Engineer: The target is ketohydroxyglutarate aldolase from Actinomycetes, possibly just one domain of it: MTEPVTVTVDDDGLARLPEVVAALEAAGMRVERVLAAIGAVTGTAAPDAIGDLRAVAGVDGVEPASAPFRLPPPDSDVQ

The starting binder is an antibody Fv: VH: QVKLVQSGAEVKKPGASVKVSCKASGYSFILDWIAWVRQAPGQGLEWIGEILPVIGKTNYAQKFQGRATMTADTSTSTVYMELSSLRSEDTAVYYCARDNNEISGLSVWGQGTTVTVSS VL: DIQMTQSPSSLSASVGDRVTITCQASQDDDGVLNWYQQKPGKAPKLLIYYADNLASGVPSRFSGSGSGTDYTFTISSLQPEDIATYYCQQRSGFSWTFGGGTKVEIK

Computed backbone of the complex, before any changes:
């Protein structure tokens, strides 16, 4: 079954975020949100895909299920 | 700034298809979902679906599953929505809008494209 | 899909009146609920996101509140330029559902 995951990216990954997002999808993540301001990508993945997500170049970490990492509403002016 | 410019008005016969374009200007185009919303004359807003341009992923409202097709051309910063098997009930203004990841809301809207389906 | 029941469908009020519009979702989820304003002949405009946050440049007379299934949008002192139709919208999973709209007129 799939579960919620949060992927954090390193500085190299942030510079190439579109490529990282595409690689995460190819590795089995269903991408929901790309949060460039904090260097995070959220979505769902099967538990057996977690290792593959961690192996994507530019990924700093992958936190599965019930992660305390819940984003507050952004306070930036998006125009 | 992000700005969305849509293609011009269309007049179609029942049974035909229509393809509406939405050209984005701005640097965040490929990482935000682009939503499509329509509004029939005198009616409310109806969500059709959305596309994430970086990977071409789409989500469609159940009502439009099988009739709507969304695509993206990242080289031209343009998304497309095609609606097939048109009926008179599909007469509406069709909007594209940026589904802003940071606020999870439709923050920037295109000007709208009027599609008229007449027999 | 979540059903959104927006009330009332229309209202008339005087300049300076407090106007209240409600939206009720058929299911409680941790949903994002937004409010939009649409003036005649124009595209909708985002006013409120995440139930109670004002979008950039939106006057402070607009506000939102609520959680779970019950949400409220308020104009504290109606102005002539607020003639519009207002829509709530909830995001549920990977789909969005609009309320039926509330047409606000000045009497």
């Amino acid at each position: 079954m799939t579960e919620p995951v949060t992927v954090t990216v390193d500085d190299d990954g942030l510079a190439r975020l579109p490529e990282v997002v595409a690689a995460l999808e190819a590795a089995g993540m269903r991408v929901e949100r790309v949060l460039a301001a904090i260097g995070a990508v959220t979505g769902t993945a099967a538990p057996d895909a977690i290792g593959d997500l961690r192996a994507v170049a530019g990924v700093d970490g992958v936190e599965p299920a019930s992660a305390p990492f819940r984003l507050p509403p952004p306070d930036s002016d998006v125009q | 700034q992000v700005k969305l410019v849509q293609s011009g008005a269309e007049v179609k016969k029942p049974g035909a298809s229509v393809k509406v374009s939405c050209k984005a200007s701005g640097y965040s185009f490929i990482l935000d979902w682009i939503a499509w919303v329509r509004q029939a004359p005198g009616q409310g807003l109806e969500w059709i679906g959305e596309i994430l341009p970086v990977i071409g992923k789409t989500n469609y409202a159940q009502k439009f599953q099988g009739r709507a097709t969304m695509t993206a051309d990242t080289s031209t910063s343009t998304v497309y929505m095609e609606l097939s098997s048109l009926r008179s009930e599909d007469t509406a203004v069709y909007y594209c809008a940026r589904d802003n990841n940071e606020i999870s809301g439709l923050s920037v809207w295109g000007q709208g494209t009027t599609v008229t389906v007449s027999s | 899909d979540i059903q959104m029941t927006q009330s009332p469908s229309s209202l008339s009020a005087s300049v300076g009146d407090r106007v209240t519009i409600t939206c009720q979702a058929s299911q409680d989820d941790d949903g994002v609920l937004n409010w939009y304003q649409q003036k005649p002949g124009k595209a909708p405009k985002l006013l409120i996101y995440y139930a109670d946050n004002l979008a950039s440049g939106v006057p402070s007379r607009f506000s939102g509140s609520g959680s779970g299934t019950d949400y409220t949008f308020t104009i504290s002192s109606l102005q002539p330029e607020d003639i519009a139709t207002y829509y709530c919208q909830q995001r549920s999973g990977f789909s969005w559902t609009f309320g039926g709209g509330t047409k606000v007129e000045i009497k």

How does it sit on the target?

Analyst: It has no reliably predicted placement. All structures and binding effects here are computed, and none has been tested experimentally. Numbering runs sequentially along each chain; binder residues carry VH or VL, and the rest are the target's. Each step is compared with the parent sequence, the best design so far.

Engineer: Do VH W33H in CDR-H1, with VH L52F and N59Q in CDR-H2, weaken or strengthen the association?

Analyst: They are predicted to weaken it. Neither version docks convincingly, so contacts can't explain why.

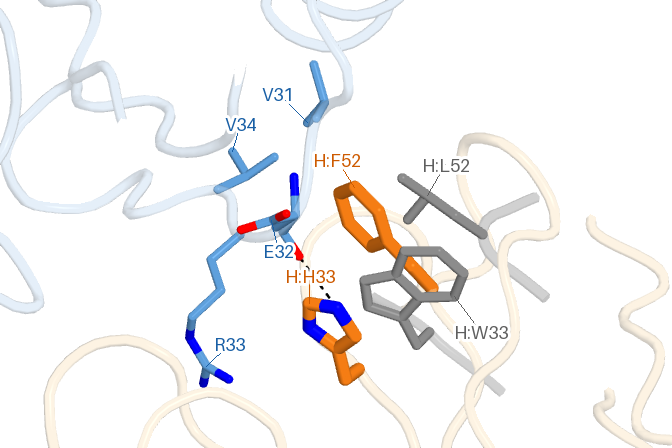
VH L52F and W33H are shown with target residues Val31 to Val34, with old side chains gray, new ones orange and the target blue. Each close-up shows one of several predicted models, with close polar atoms joined by dashes; some don't hold up in repeat predictions, and the text doesn't count them.

Engineer: Does VH N59R alone make a better or a worse binder?

Analyst: A worse one, by prediction. It puts a long, positive side chain into CDR-H2, but the placement stays uncertain, leaving the cause open.

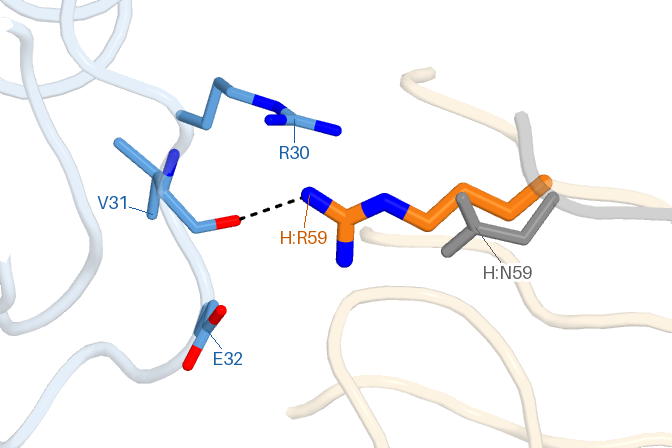
VH N59R is shown with target Arg30, Val31 and Glu32.

Engineer: Would VH V54F in CDR-H2, VL S56G in CDR-L2 and VL F94Y in CDR-L3 leave it binding any differently?

Analyst: Yes, more weakly in the model. Again there is no dependable pose to interpret.

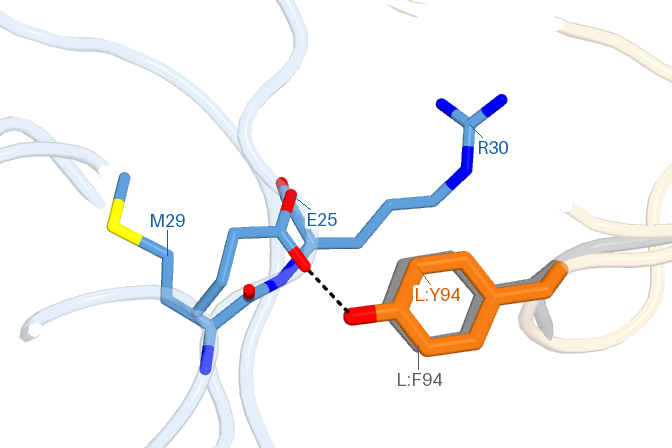
VL F94Y is shown with target Glu25, Met29 and Arg30, the old binder laid onto the new pose.

Engineer: Is VH I55W in CDR-H2, with VL Y49K in the framework and VL Y50V in CDR-L2, an upgrade or a downgrade?

Analyst: A predicted downgrade. One large aromatic ring system arrives and two tyrosines go, with no settled interface to show which matters. The starting design remains the parent sequence.

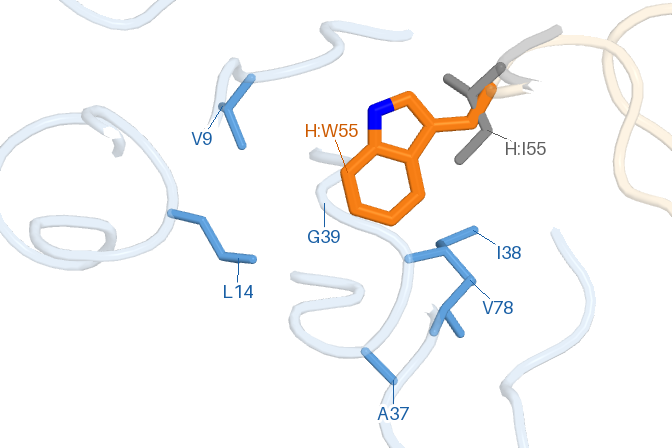
VH I55W is shown with target residues including Ala37, Ile38 and Val78, the old binder laid onto the new pose.

Engineer: Do VH K57R in CDR-H2 and VH N101S in CDR-H3 weaken or strengthen binding?

Analyst: They strengthen predicted binding, and a defined pose appears. VH Arg57 forms a salt bridge with Glu25 on a target helix, while the backbone of VH Ser101 hydrogen-bonds to Arg33 on a strand. Arginine keeps lysine's charge but offers more hydrogen-bonding options, which may suit the glutamate. The mutations' shares can't be separated, and both enter the parent sequence.

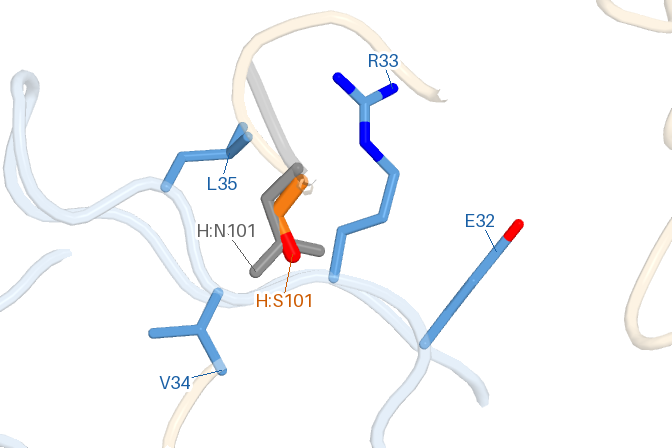
VH N101S is shown with target Glu32, Arg33, Val34 and Leu35.

Engineer: Do VH L31P in CDR-H1, plus VH E102D and S104N in CDR-H3, give a better or a worse binder?

Analyst: A worse one, as modeled. VH Leu31 rests against Leu17, Pro18 and Val34, whereas proline only grazes Val34. VH Asp102 packs against Ala37, where the glutamate made scattered light contacts, and VH Asn104 drops the serine's hydrogen bond to Arg33. The pose also shifts, separating VH Ile55 from Ala22 and VL Phe94 from Arg30. Lost hydrophobic packing is a plausible contributor. None of these is kept.

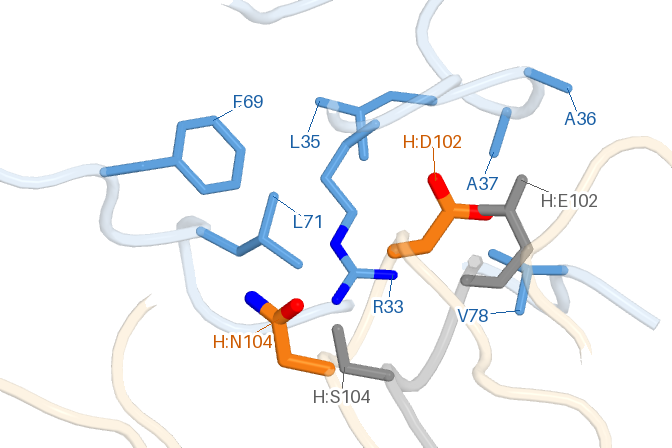
VH E102D and S104N are shown with target residues including Arg33, Ala37 and Leu71.

Engineer: Would VL R91Y in CDR-L3 change the binding?

Analyst: Yes, it is expected to bind far more strongly. VL Arg91 has a salt bridge with Glu32, but also sits close to the like charge of Arg33. Tyrosine hydrogen-bonds to Glu32 and packs against it and Phe69, while VL Phe94 gains contact with Thr44. A neutral ring probably wins because it engages the acid without repelling the neighboring arginine. This single mutation earns the credit and joins the parent sequence.

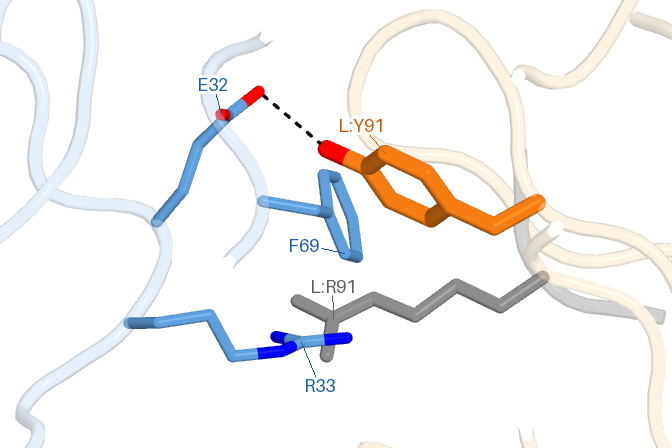
VL R91Y is shown with target Glu32, Arg33 and Phe69.

Engineer: Is VH I55F, with VH D99E and N100R in CDR-H3, an upgrade or a downgrade?

Analyst: A large predicted downgrade, and the pose becomes unreliable. In the parent sequence, VH Ile55 lies against Val21, Ala22 and Glu25, VH Asp99 forms a salt bridge with Arg33, and VH Asn100 brushes Val78 and Gln79. All three replacements are bigger, so crowding is possible. Glutamate keeps the charge but may misplace it. No one mutation can be blamed, and none stays.

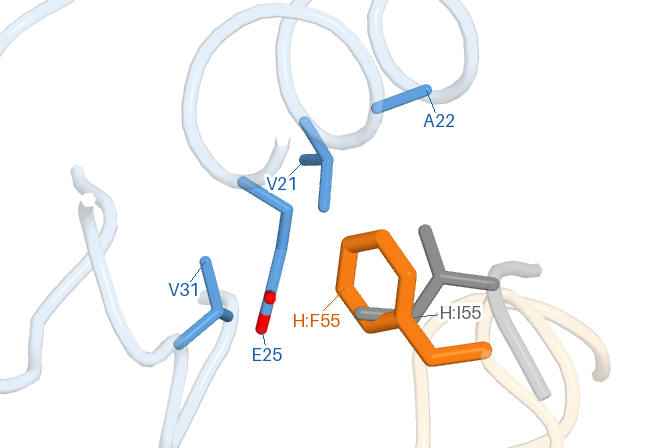
VH I55F is shown with target Val21, Ala22, Glu25 and Val31.

Engineer: Do VH I55T, VH L106F in CDR-H3 and VL D30G in CDR-L1 weaken or strengthen the association?

Analyst: The prediction is that they strengthen it. VH Thr55 keeps only the isoleucine's contact with Glu25, while neighboring VH Val54 now packs against Val21. VH Phe106, like the leucine, has no lasting target contact, and VL Gly30 gives up a faint one with Ala67. Elsewhere, the backbone of VH Val2 hydrogen-bonds to Gln79, the last residue of the target sequence, and VH Arg98 packs against it. The gain may therefore be indirect, from the binder settling slightly differently. All three carry forward.

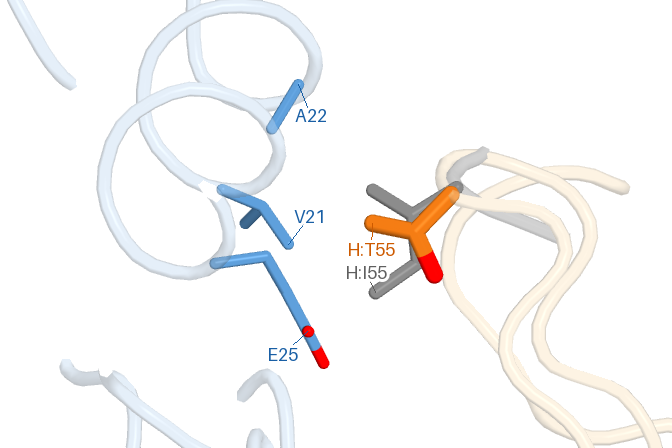
VH I55T is shown with target Val21, Ala22 and Glu25.

Engineer: Do VH D99W, VL Y50K and the CDR-L3 mutation VL W96Y make it a better or a worse binder?

Analyst: A far worse one in the predictions, with no trustworthy placement. Tryptophan can't reproduce the salt bridge from VH Asp99 to Arg33. VL Tyr50 packs against Arg70, where lysine could bring charge repulsion, and VL Trp96 only skims Arg33. Either charge change might be responsible. The parent sequence stands.

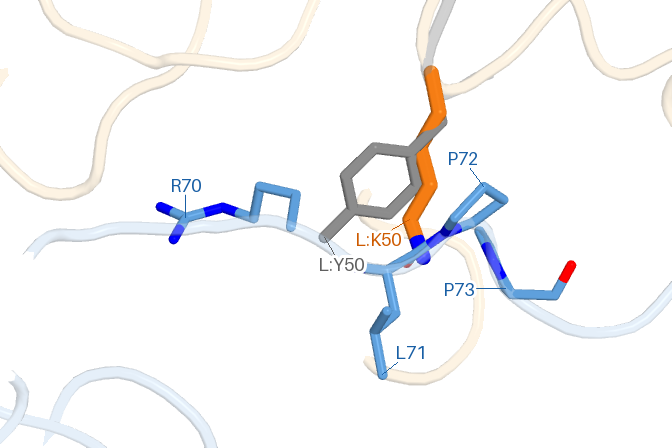
VL Y50K is shown with target Arg70 to Pro73, the variant laid onto the earlier design's pose.

Engineer: Would VH I30P in CDR-H1, VH S107N in CDR-H3 and VL G30R leave it binding any differently?

Analyst: Yes, far more weakly, as computed. VH Pro30 keeps just a trace of the isoleucine's packing against Pro18. VH Ser107 packs against Gln79 and hydrogen-bonds to its backbone, but asparagine does neither. VH Val2 also lets go of Gln79, and VH Arg98 loses its hydrogen bond there. VL Arg30 only brushes Ser66 and Ala67, while VL Tyr91 picks up Arg70. Loosening around Gln79 looks a likely cost, and these mutations are dropped.

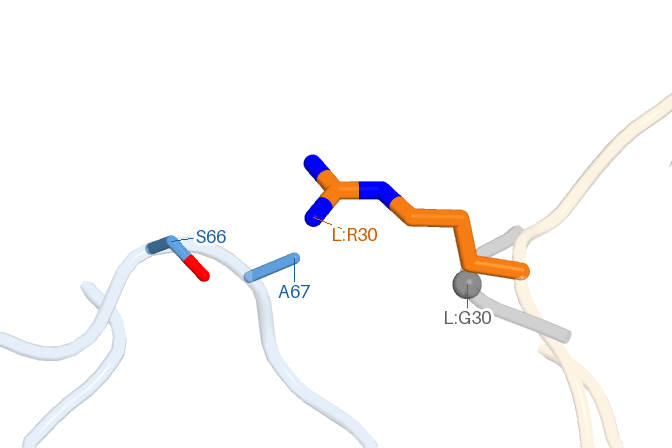
VL G30R is shown with target Ser66 and Ala67.

Engineer: Is VH L31V, with VH R98N in CDR-H3 and VL Y50F, an upgrade or a downgrade?

Analyst: A large downgrade in the model. VH Val31 holds Pro18 and Val34 but no longer reaches Leu17. The shorter VH Asn98 loses the arginine's packing and hydrogen bond at Gln79; VH Val2 detaches too, and VH Asn100 loses a hydrogen bond to that residue's backbone. VL Phe50 extends its packing from Arg70 to Leu71 and Pro72, and VL Tyr91 gains Arg70, but that apparently doesn't compensate. The parent sequence is unchanged.

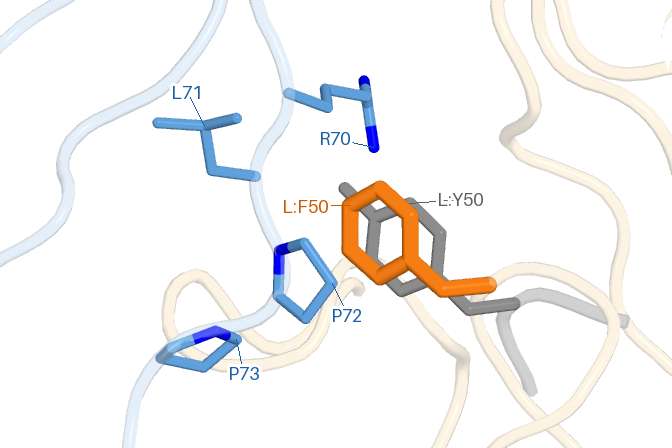
VL Y50F is shown with target Arg70, Leu71, Pro72 and Pro73.

Engineer: Do VH N59G, D99W and E102Y weaken or strengthen binding?

Analyst: They greatly weaken predicted binding, and the pose is no longer credible. Glycine removes the side chain of VH Asn59, which hydrogen-bonds to Arg30. Tryptophan again removes the acid facing Arg33, and tyrosine adds bulk where VH Glu102 lightly touches Ala37 and Val78. Each variant replacing VH Asp99 loses the pose, which suggests it is an anchor, though it is never changed alone. None of these is retained.

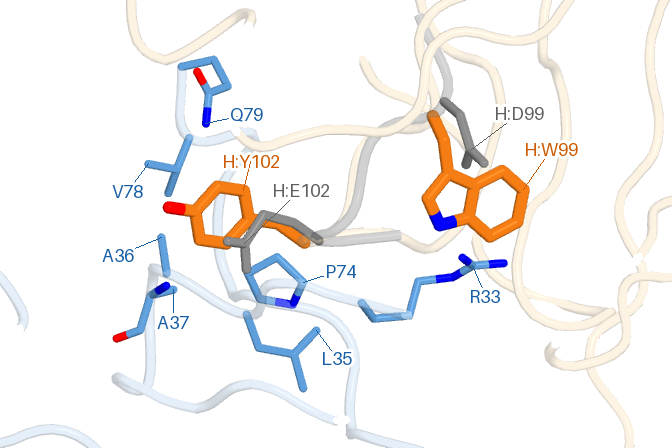
VH E102Y and D99W are shown with target residues including Arg33, Ala37 and Val78.

Engineer: Do VH I30L, with VH S104P and G105A in CDR-H3, yield a better or a worse binder?

Analyst: A better one, by prediction. VH Leu30 preserves the packing against Pro18. VH Pro104 trades the serine's hydrogen bond to Arg33 for packing against it, so that bond seems dispensable. VH Ala105, like the glycine, makes no sustained contact. Meanwhile VH Glu102 gains a hydrogen bond to the backbone of Ala37, and VL Tyr49 meets Val78. Proline and alanine both restrict backbone motion and may hold CDR-H3 in a useful shape. The three enter the parent sequence together.

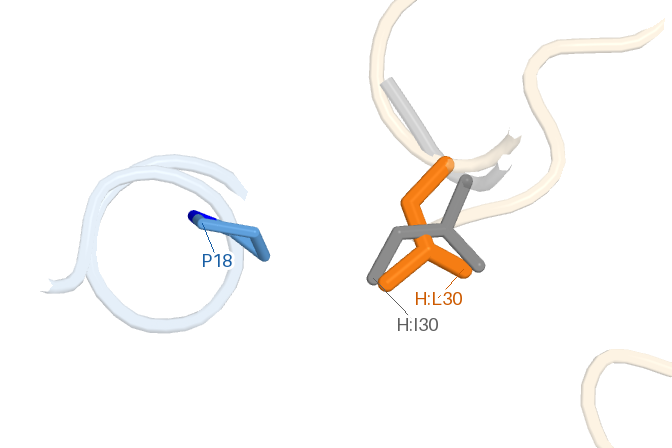
VH I30L is shown with target Pro18.

Engineer: Would VL F94D change how it binds?

Analyst: Yes, it is expected to bind more weakly. VL Phe94 lies across Arg30, Glu32 and Thr44, and aspartate exchanges that packing for a salt bridge with Arg30. VL Tyr91 loses its hydrogen bond and packing with Glu32 and contacts Arg33 instead, while VH Arg57 gains contact with Arg30. The charge pair evidently can't replace the ring, and the new acid may also sit poorly near Glu32. The phenylalanine stays.

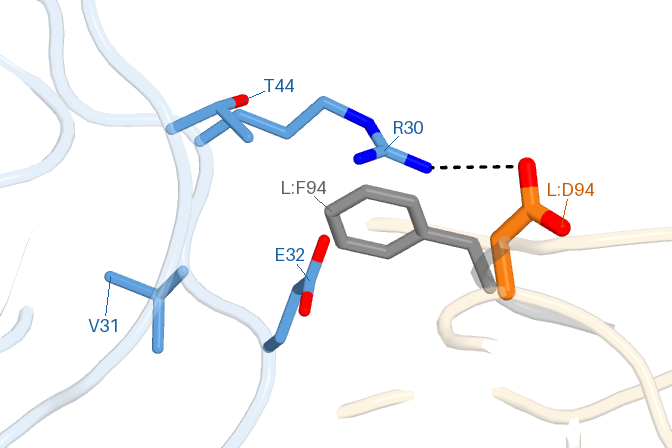
VL F94D is shown with target Arg30, Val31, Glu32 and Thr44.

Engineer: Which design comes out best overall?

Analyst: The one with VH I30L, I55T, K57R, N101S, S104P, G105A and L106F, plus VL D30G and R91Y. It has a well-defined modeled interface and is predicted to bind far better than the start: VH: QVKLVQSGAEVKKPGASVKVSCKASGYSFLLDWIAWVRQAPGQGLEWIGEILPVTGRTNYAQKFQGRATMTADTSTSTVYMELSSLRSEDTAVYYCARDNSEIPAFSVWGQGTTVTVSS VL: DIQMTQSPSSLSASVGDRVTITCQASQDDGGVLNWYQQKPGKAPKLLIYYADNLASGVPSRFSGSGSGTDYTFTISSLQPEDIATYYCQQYSGFSWTFGGGTKVEIK

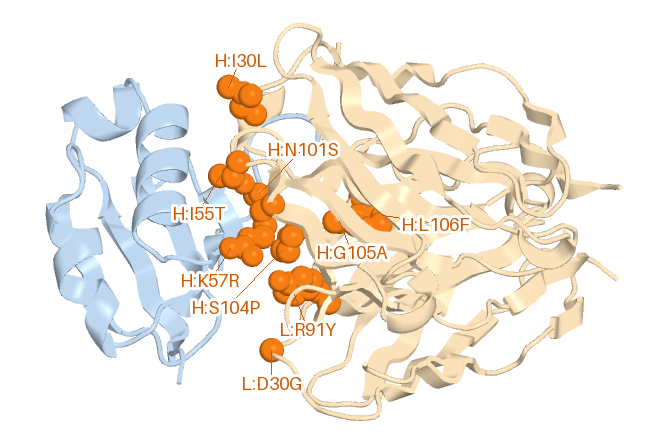
The whole final complex is shown with the target pale blue, the binder pale orange and side chains that differ from the start as orange spheres.

Engineer: What does this target want from a binder?

Analyst: Along the strand from Arg30 to Arg33, where opposite charges sit close together, the predictions favor neutral aromatics: tyrosine at VL 91 and phenylalanine at VL 94. Those have the clearest support, since each position is changed alone. In both cases the ring outperforms a residue that makes a salt bridge.

The remaining preferences are inferred from grouped mutations and contacts. They include salt bridges from VH Asp99 to Arg33 and from VH Arg57 to Glu25, and a hydrogen bond from VH Asn59 to Arg30. Leucines at VH 30 and 31 suit the hydrophobic patch around Pro18, and the small threonine suits VH 55 beside the helix. VH Pro104 packs against Arg33, and VL Tyr49 and Tyr50 cover the loop from Arg70 to Val78. Gln79 is held by VH Val2, Arg98 and Ser107, although it might present differently if the full protein continues past it.

The predictions argue against arginine at VL 91, aspartate at VL 94, bulky aromatics at VH 55, prolines at VH 30 or 31, replacing VH Asp99, and mutations that loosen the hold on Gln79.